Scientist: Which surface of the target does this minibinder cover? The target is a GFA family protein.

Target sequence: MHNGNCLCGQVSYELNAEPDRIDLCHCSVCRKAHGSVLSAGASVPAGAFNILTGEALLHYFESSPGKRRYFCRNCGTHLFARTTANPDVVRLRVATLNTDLTHPVVKTLHLDSAPHWFADTVQYQVPPA

Starting binder: QSKEEFIQALENLMEEHKKNVDSPEAMRIRVEAMRVMLEVLAEMPEDPELKELLTEVDIQIDS

A model of the two together, with the target as the first chain:
Amino acid sequence: MHNGNCLCGQVSYELNAEPDRIDLCHCSVCRKAHGSVLSAGASVPAGAFNILTGEALLHYFESSPGKRRYFCRNCGTHLFARTTANPDVVRLRVATLNTDLTHPVVKTLHLDSAPHWFADTVQYQVPPA
Amino acid sequence: QSKEEFIQALENLMEEHKKNVDSPEAMRIRVEAMRVMLEVLAEMPEDPELKELLTEVDIQIDS
């Protein structure tokens, strides 16, 4: 059982599934959508993802045909995306989780699109504990 | 064009998408084309292999 919320806390959700893969995407669309060097997302079953509070604050941007990127219109936090072609799946922005995921496989997408100042540090690793 | 040939064309575009670091405009155009192809595939009779492909292409396009 996982839960998360937007920065202001007004939109909250629960996730009744364990994502086993996280995608770190550096494409320009993801960078602009999140104001960041990447987007961190996981595919989860739509039936396992539930908005608990603040549904009326959700707004979206259709970044490509049928793809909607949902965010809290009060604080701007992006929370998830959906597509019309794959309605049974929610692309969750896992950085908004309050709970740790259990050892997901992490994949990197479109690293060649990362800013050079970030890409030059992509090999930096957290020192061992 | 058969379902299998359409799927192969989409997979070829996906491989090009993985390789290319290009302008936002070029990326937008390719993503738009692939999204249209995904909508066509989503209307075909489903099978487990097709559903898995749709999910992976969706991830690869613009996560």
């Amino acid at each position: 059982m996982h839960n998360g919320n937007c920065l202001c806390g007004q939109v909250s959700y629960e996730l009744n599934a364990e994502p086993d893969r996280i995608d770190l995407c550096h494409c320009s669309v993801c960078r602009k959508a999140h104001g960041s060097v990447l987007s961190a997302g996981a595919s989860v079953p739509a039936g396992a993802f539930n908005i608990l509070t603040g549904e009326a604050l959700l707004h979206y941007f259709e970044s490509s045909p049928g793809k909607r990127r949902y965010f809290c219109r009060n604080c701007g936090t992006h929370l998830f995306a959906r597509t019309t072609a794959n309605p049974d799946v929610v692309r969750l922005r896992v950085a908004t989780l309050n709970t740790d995921l259990t050892h997901p496989v992490v994949k990197t997408l479109h690293l060649d699109s990362a800013p050079h100042w970030f890409a030059d540090t992509v090999q930096y690793q957290v020192p061992p504990a | 064009q058969s379902k299998e040939e359409f799927i192969q064309a989409l997979e070829n575009l996906m491989e090009e998408h993985k390789k290319n670091v290009d302008s936002p405009e070029a990326m937008r155009i390719r993503v738009e084309a692939m999204r249209v192809m995904l909508e066509v595939l989503a209307e075909m009779p489903e099978d487990p292999e097709l559903k898995e492909l749709l999910t992976e292409v969706d991830i690869q396009i613009d996560s």

Colleague: It covers strands rich in arginine and lysine, along with neighbouring loops. All structures and outcomes here are computed predictions, with nothing measured.

Scientist: Binder Q60 hydrogen-bonds through its backbone to target H110, while binder D62 bonds to target S64 and forms salt bridges with K67 and R69. Does Q60→F/D62→R strengthen or weaken the complex?

Colleague: It is predicted to weaken it, and no reliable pose emerges. Arginine may be repelled by those positive residues, but neither mutation is isolated. The starting design remains the template, our best so far.

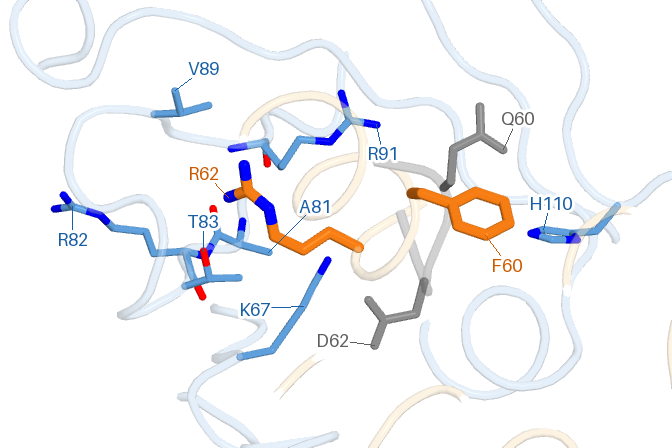
Q60→F/D62→R is laid onto the earlier pose near target K67, R91 and H110, with old side chains gray, new ones orange and target residues blue. The close-ups each come from a single predicted structure, whose polar contacts are dashed; the description keeps to bonds found in a majority of the models.

Scientist: Binder E39 hydrogen-bonds to target T84 and A85, and binder L54 grazes target A85 and N86. Does E39→Q/L54→G bind less well than the template?

Colleague: Yes, less well in the prediction, with its placement uncertain. Glycine may destabilize the third helix, though either mutation could be responsible.

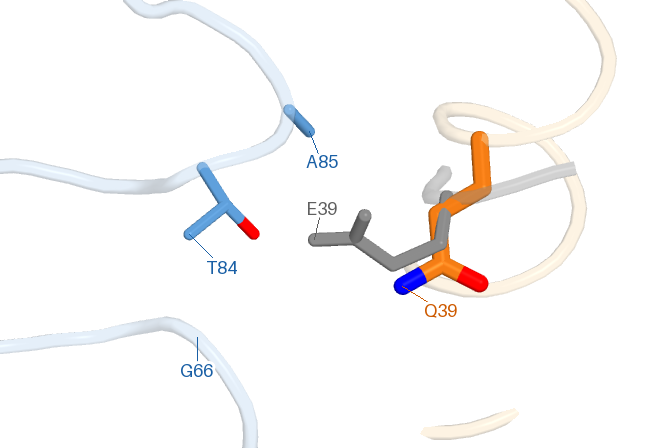
E39→Q is shown beside target G66, T84 and A85.

Scientist: How should D62→A rank, changing only the binder aspartate that pairs with target K67 and R69?

Colleague: Below the template in predicted binding, without a dependable pose. Alanine removes the charge and probably offers too little packing in exchange.

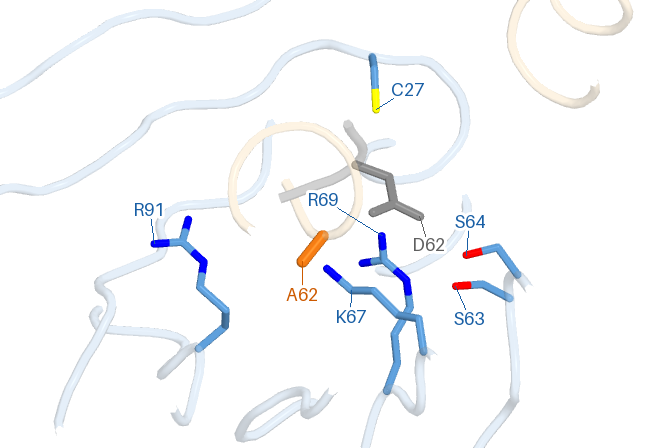
D62→A is laid onto the earlier pose near target S64, K67 and R69.

Scientist: Binder K18 and L41 make no consistent target contact. Does K18→R/L41→Q strengthen or weaken the complex?

Colleague: It strengthens the modelled complex greatly and becomes the template. Binder Q41 rests against target A85 and hydrogen-bonds to its backbone, while R18 finds no steady partner. The pose shifts: binder V21 gains target C27 and H110, binder D22 bonds to target S28, and binder R35 leaves target S64, P65 and the like-charged K67. Glutamine's amide plausibly anchors this arrangement, but the step cannot apportion credit.

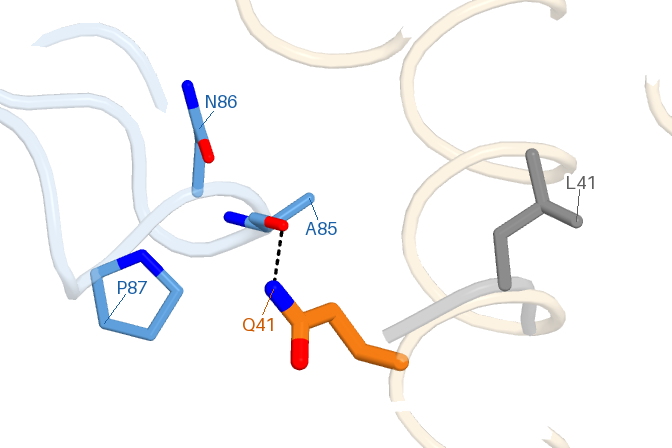
L41→Q is shown near target A85, N86 and P87, with the old binder laid onto the new pose.

Scientist: Binder I59 lies against target D23 and R91, and the binder's terminal S63 contacts target C25, R91 and R93. Does I59→L/S63→P bind less well?

Colleague: Yes, far less well by prediction. Leucine trades target R91 for L109, while proline touches target C30 and makes a backbone bond to R69. Altered branching and the missing serine hydroxyl may both matter.

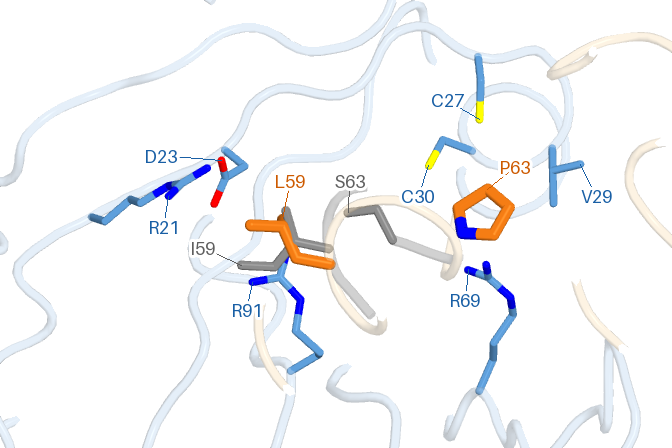
I59→L/S63→P is shown among target D23, C30, R69 and R91.

Scientist: Where does L54→E rank, given that this binder leucine only brushes target A85 and N86?

Colleague: Below the template in computed binding. Glutamate brushes the same residues, so the contacts don't explain the loss.

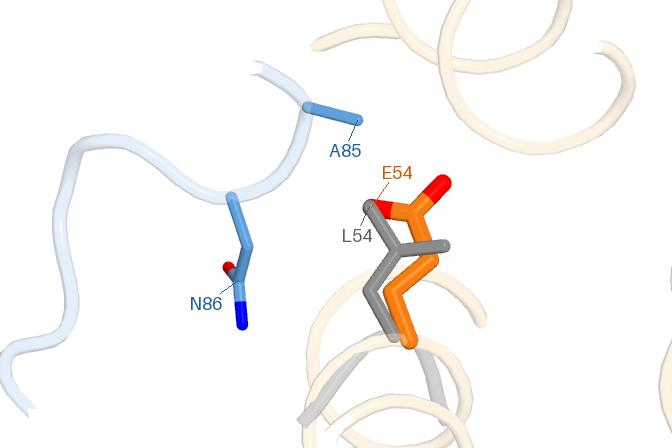
L54→E is shown beside target A85 and N86.

Scientist: Binder M37, in the second helix, touches target A85, and binder Q60 has its backbone bond to target H110. Does M37→Q/Q60→T strengthen or weaken the complex?

Colleague: It weakens the predicted complex. Both contacts persist and binder D58 gains a bond to target N86, but binder R30 and Q41 lose packing, and binder K51 loses its salt bridge to target D88. The cost may be indirect.

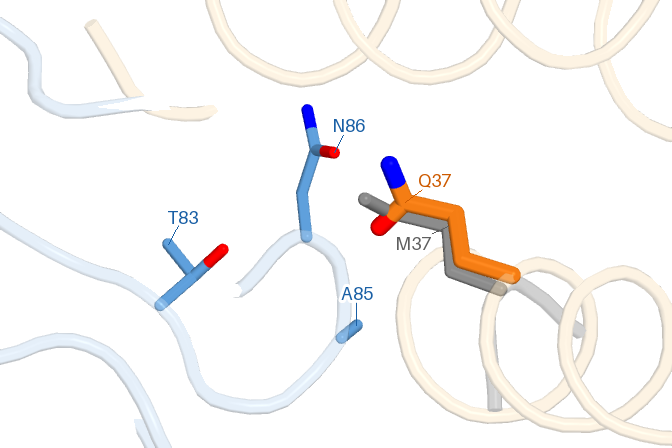
M37→Q is shown near target T83, A85 and N86.

Scientist: In this template, binder D62 bonds to target S64, lies against K67 and pairs with R69. Does D62→F bind less well?

Colleague: No, it is predicted to bind better, and becomes the template. Phenylalanine gives up the salt bridge but lies against target K67, with backbone bonds to K67 and R69. Binder D58 also gains a bond to target N86. The ring probably suits lysine's hydrocarbon stem, supplying packing that alanine cannot.

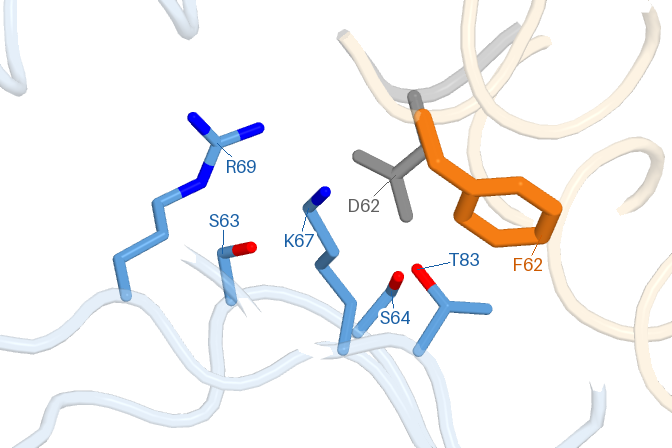
D62→F is shown with target S64, K67, R69 and T83.

Scientist: How does L54→Y rank, replacing the binder leucine at the edge of target A85 and N86?

Colleague: Below the template, the prediction says. Tyrosine makes fuller contact with target N86, which leaves the decline unexplained. Leucine may simply suit the binder's own fold better.

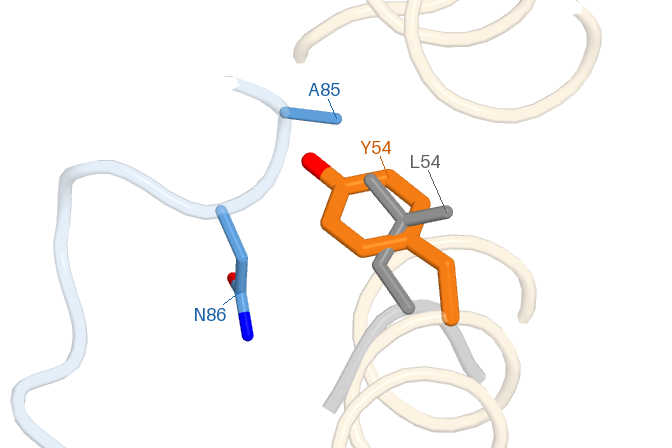
L54→Y is shown beside target A85 and N86.

Scientist: Binder L38 sits against target A85. Does L38→Y strengthen or weaken the complex?

Colleague: Neither, as modelled, so the template stays. Tyrosine adds packing and a hydrogen bond with target T84, perhaps offset by losing binder Q41's packing and binder K51's salt bridge.

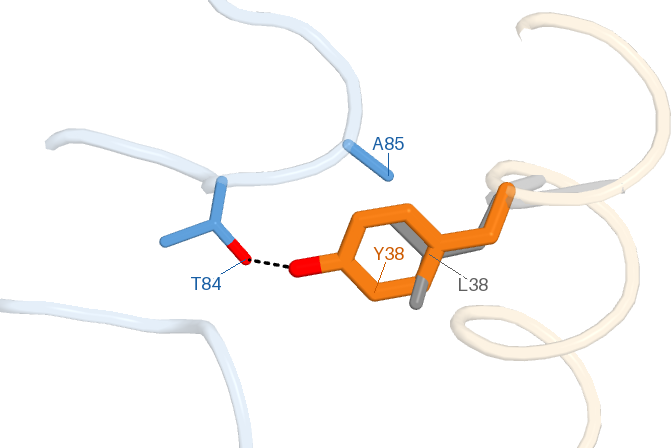
L38→Y is shown with target T84 and A85.

Scientist: Binder R18, in the first helix, hardly reaches target H110. Does R18→H bind less well?

Colleague: No, about as well in the prediction. Histidine is just as peripheral, which probably explains it. The template keeps arginine.

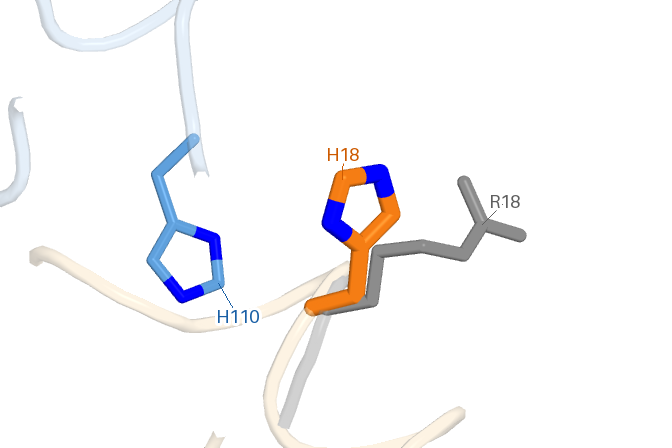
R18→H is shown near target H110.

Scientist: Binder H17 skims target H110, and binder L38 touches target A85. How should H17→F/L38→Y rank?

Colleague: Level with the template in expected binding, so it isn't kept. Phenylalanine settles against target H110, tyrosine bonds to target T84, and binder D22 pairs with target R31. Binder Q41 again loses packing, possibly cancelling some of the benefit.

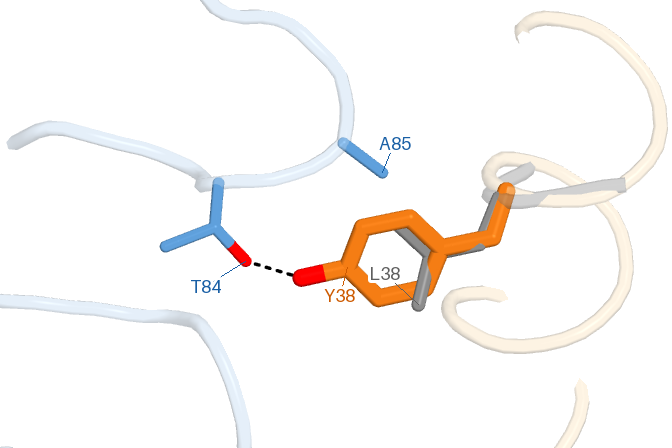
The L38→Y mutation of this pair is shown beside target T84 and A85.

Scientist: Binder T55 hydrogen-bonds to target N86. Does T55→V strengthen or weaken the complex?

Colleague: It is predicted to do neither, and threonine stays. Valine only grazes target S43, N86 and V89, but binder L54's backbone picks up a bond to target N86, perhaps compensating for the missing hydroxyl.

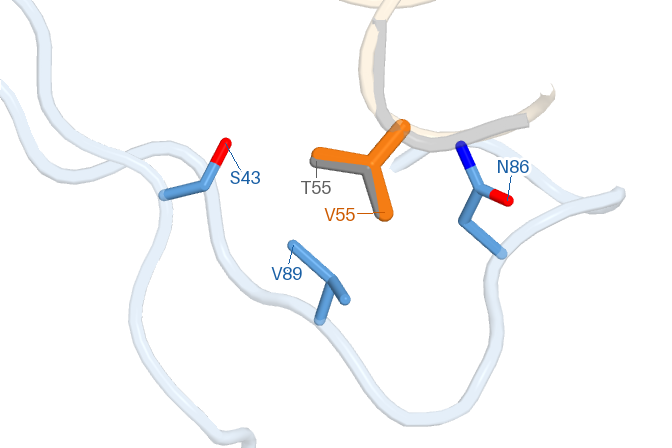
T55→V is shown among target S43, N86 and V89.

Scientist: Binder I59 rests on target D23 and R91, and binder F62 on target K67. Does I59→L/F62→I bind less well?

Colleague: Yes, predicted binding falls sharply. Leucine again swaps target R91 for L109. Isoleucine still touches target K67 but loses the backbone bonds to K67 and R69. Two large losses now share I59→L, which casts suspicion on it without isolating it.

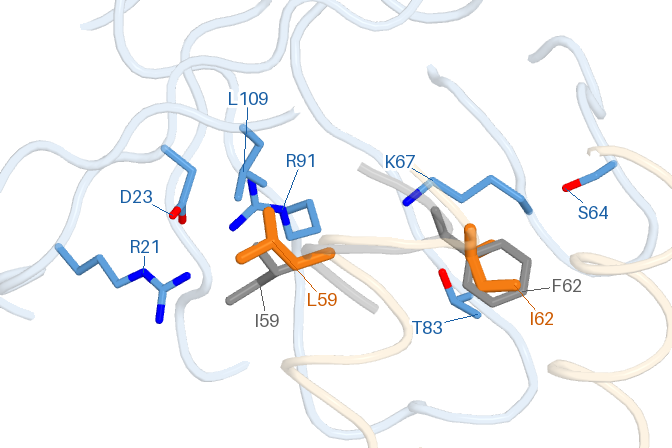
I59→L/F62→I is shown with target D23, K67, R91 and L109.

Scientist: Binder V21, in a loop, touches target C27 and H110, while binder L54 skirts target A85 and N86. Where does V21→F/L54→H rank?

Colleague: Below the template in modelled binding. Phenylalanine adds target D112 and S113, and histidine bonds to target A85's backbone. Those gains don't explain the result, though the earlier steps suggest that losing L54 contributes.

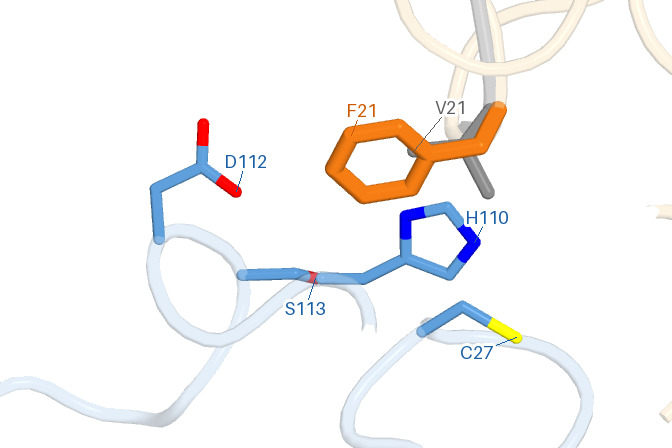
V21→F is shown near target C27, H110, D112 and S113.

Scientist: Binder Q60 meets target H110 through its backbone. Does Q60→E strengthen or weaken the complex?

Colleague: Neither, by prediction, and the template is unchanged. The bond survives, presumably because it doesn't involve the side chain.

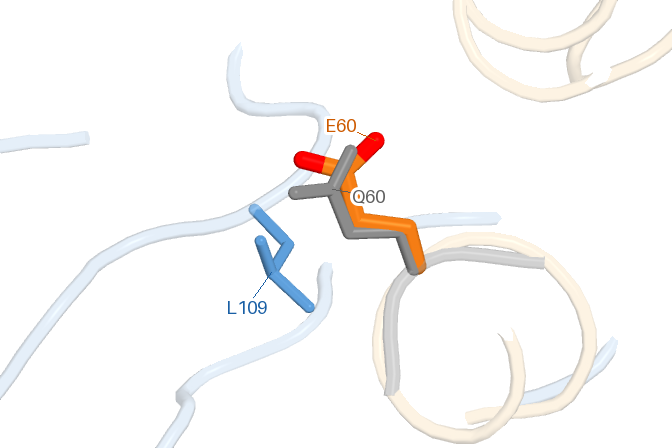
Q60→E is shown beside target L109.

Scientist: Binder D58 forms a salt bridge with target K67 and hydrogen bonds with T83 and N86. Binder F62 leans on that same lysine. Does D58→M/F62→Y bind less well?

Colleague: Yes, less well as computed. Methionine lies against target R82, T83, N86, V89 and R91, while tyrosine adds target T83 but loses the backbone bond to R69. Extra packing may not repay the lost polar bonds, though the two mutations' effects are entangled.

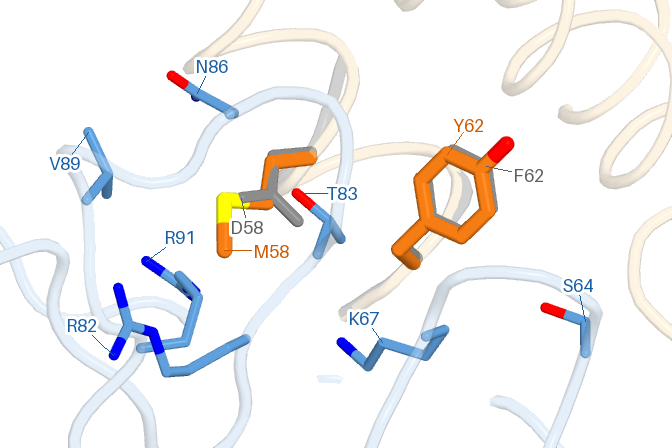
D58→M/F62→Y is shown among target K67, T83, N86 and R91.

Scientist: Binder S63 touches target C25 and bonds through its backbone to target R93. How should S63→N rank?

Colleague: Level with the template in predicted binding, so serine stays. Asparagine adds contact with target C30 and bonds to K67, R91 and R93, while binder F62 loses its backbone bond to target K67. New bonds at a chain end may do little more than replace bonds to water.

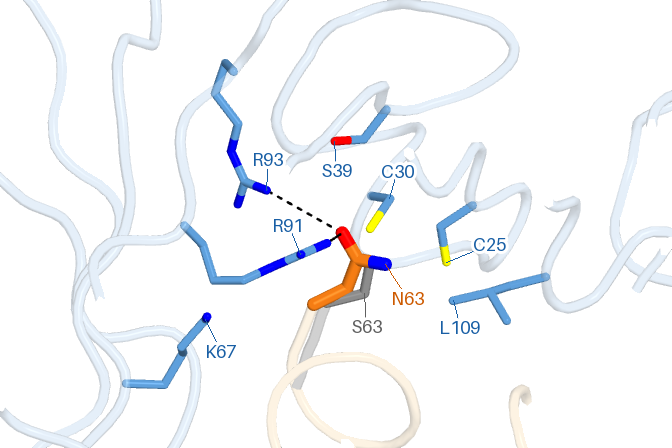
S63→N is shown with target C25, C30, K67, R91 and R93.

Scientist: Which design is best overall?

Colleague: The one carrying K18→R/L41→Q/D62→F, predicted to bind far better than the start.

Final binder: QSKEEFIQALENLMEEHRKNVDSPEAMRIRVEAMRVMLEVQAEMPEDPELKELLTEVDIQIFS

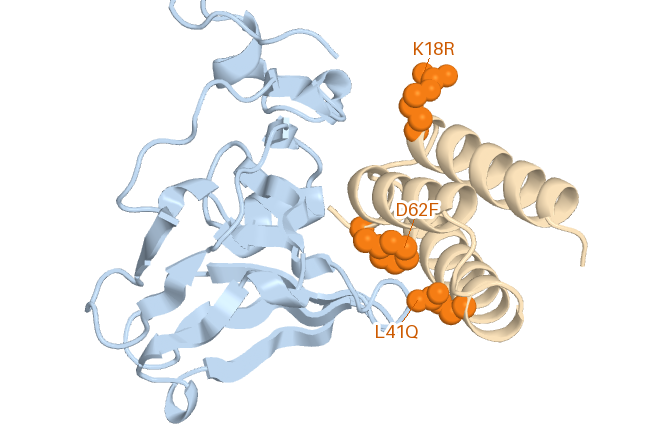
The whole final complex is shown with the target pale blue, the binder pale orange and the side chains that differ from the start as orange spheres.

Scientist: What does this target want from a binder?

Colleague: The predictions favor surrounding target A85 with nonpolar side chains, here binder M34, M37 and L38, plus an amide at 41 to bond with its backbone. In the binder's loop, V21 covers target C27 and H110, and D22 bonds to target S28 and S113.

Along the third helix, the favored design matches charges: binder K51, E56 and D58 meet target D88, R21 and K67, respectively. It also places isoleucine at 59 against target D23 and R91, and phenylalanine at 62 along target K67. Binder positions 18, 38, 55, 60 and 63 each tolerate a substitution without predicted gain.

The predictions argue against replacing binder L54 or shrinking 62 to alanine. From paired mutations only, they also disfavor methionine at 58, leucine at 59, arginine at 62 and proline at 63. Added contacts often bring no predicted benefit when existing ones are displaced.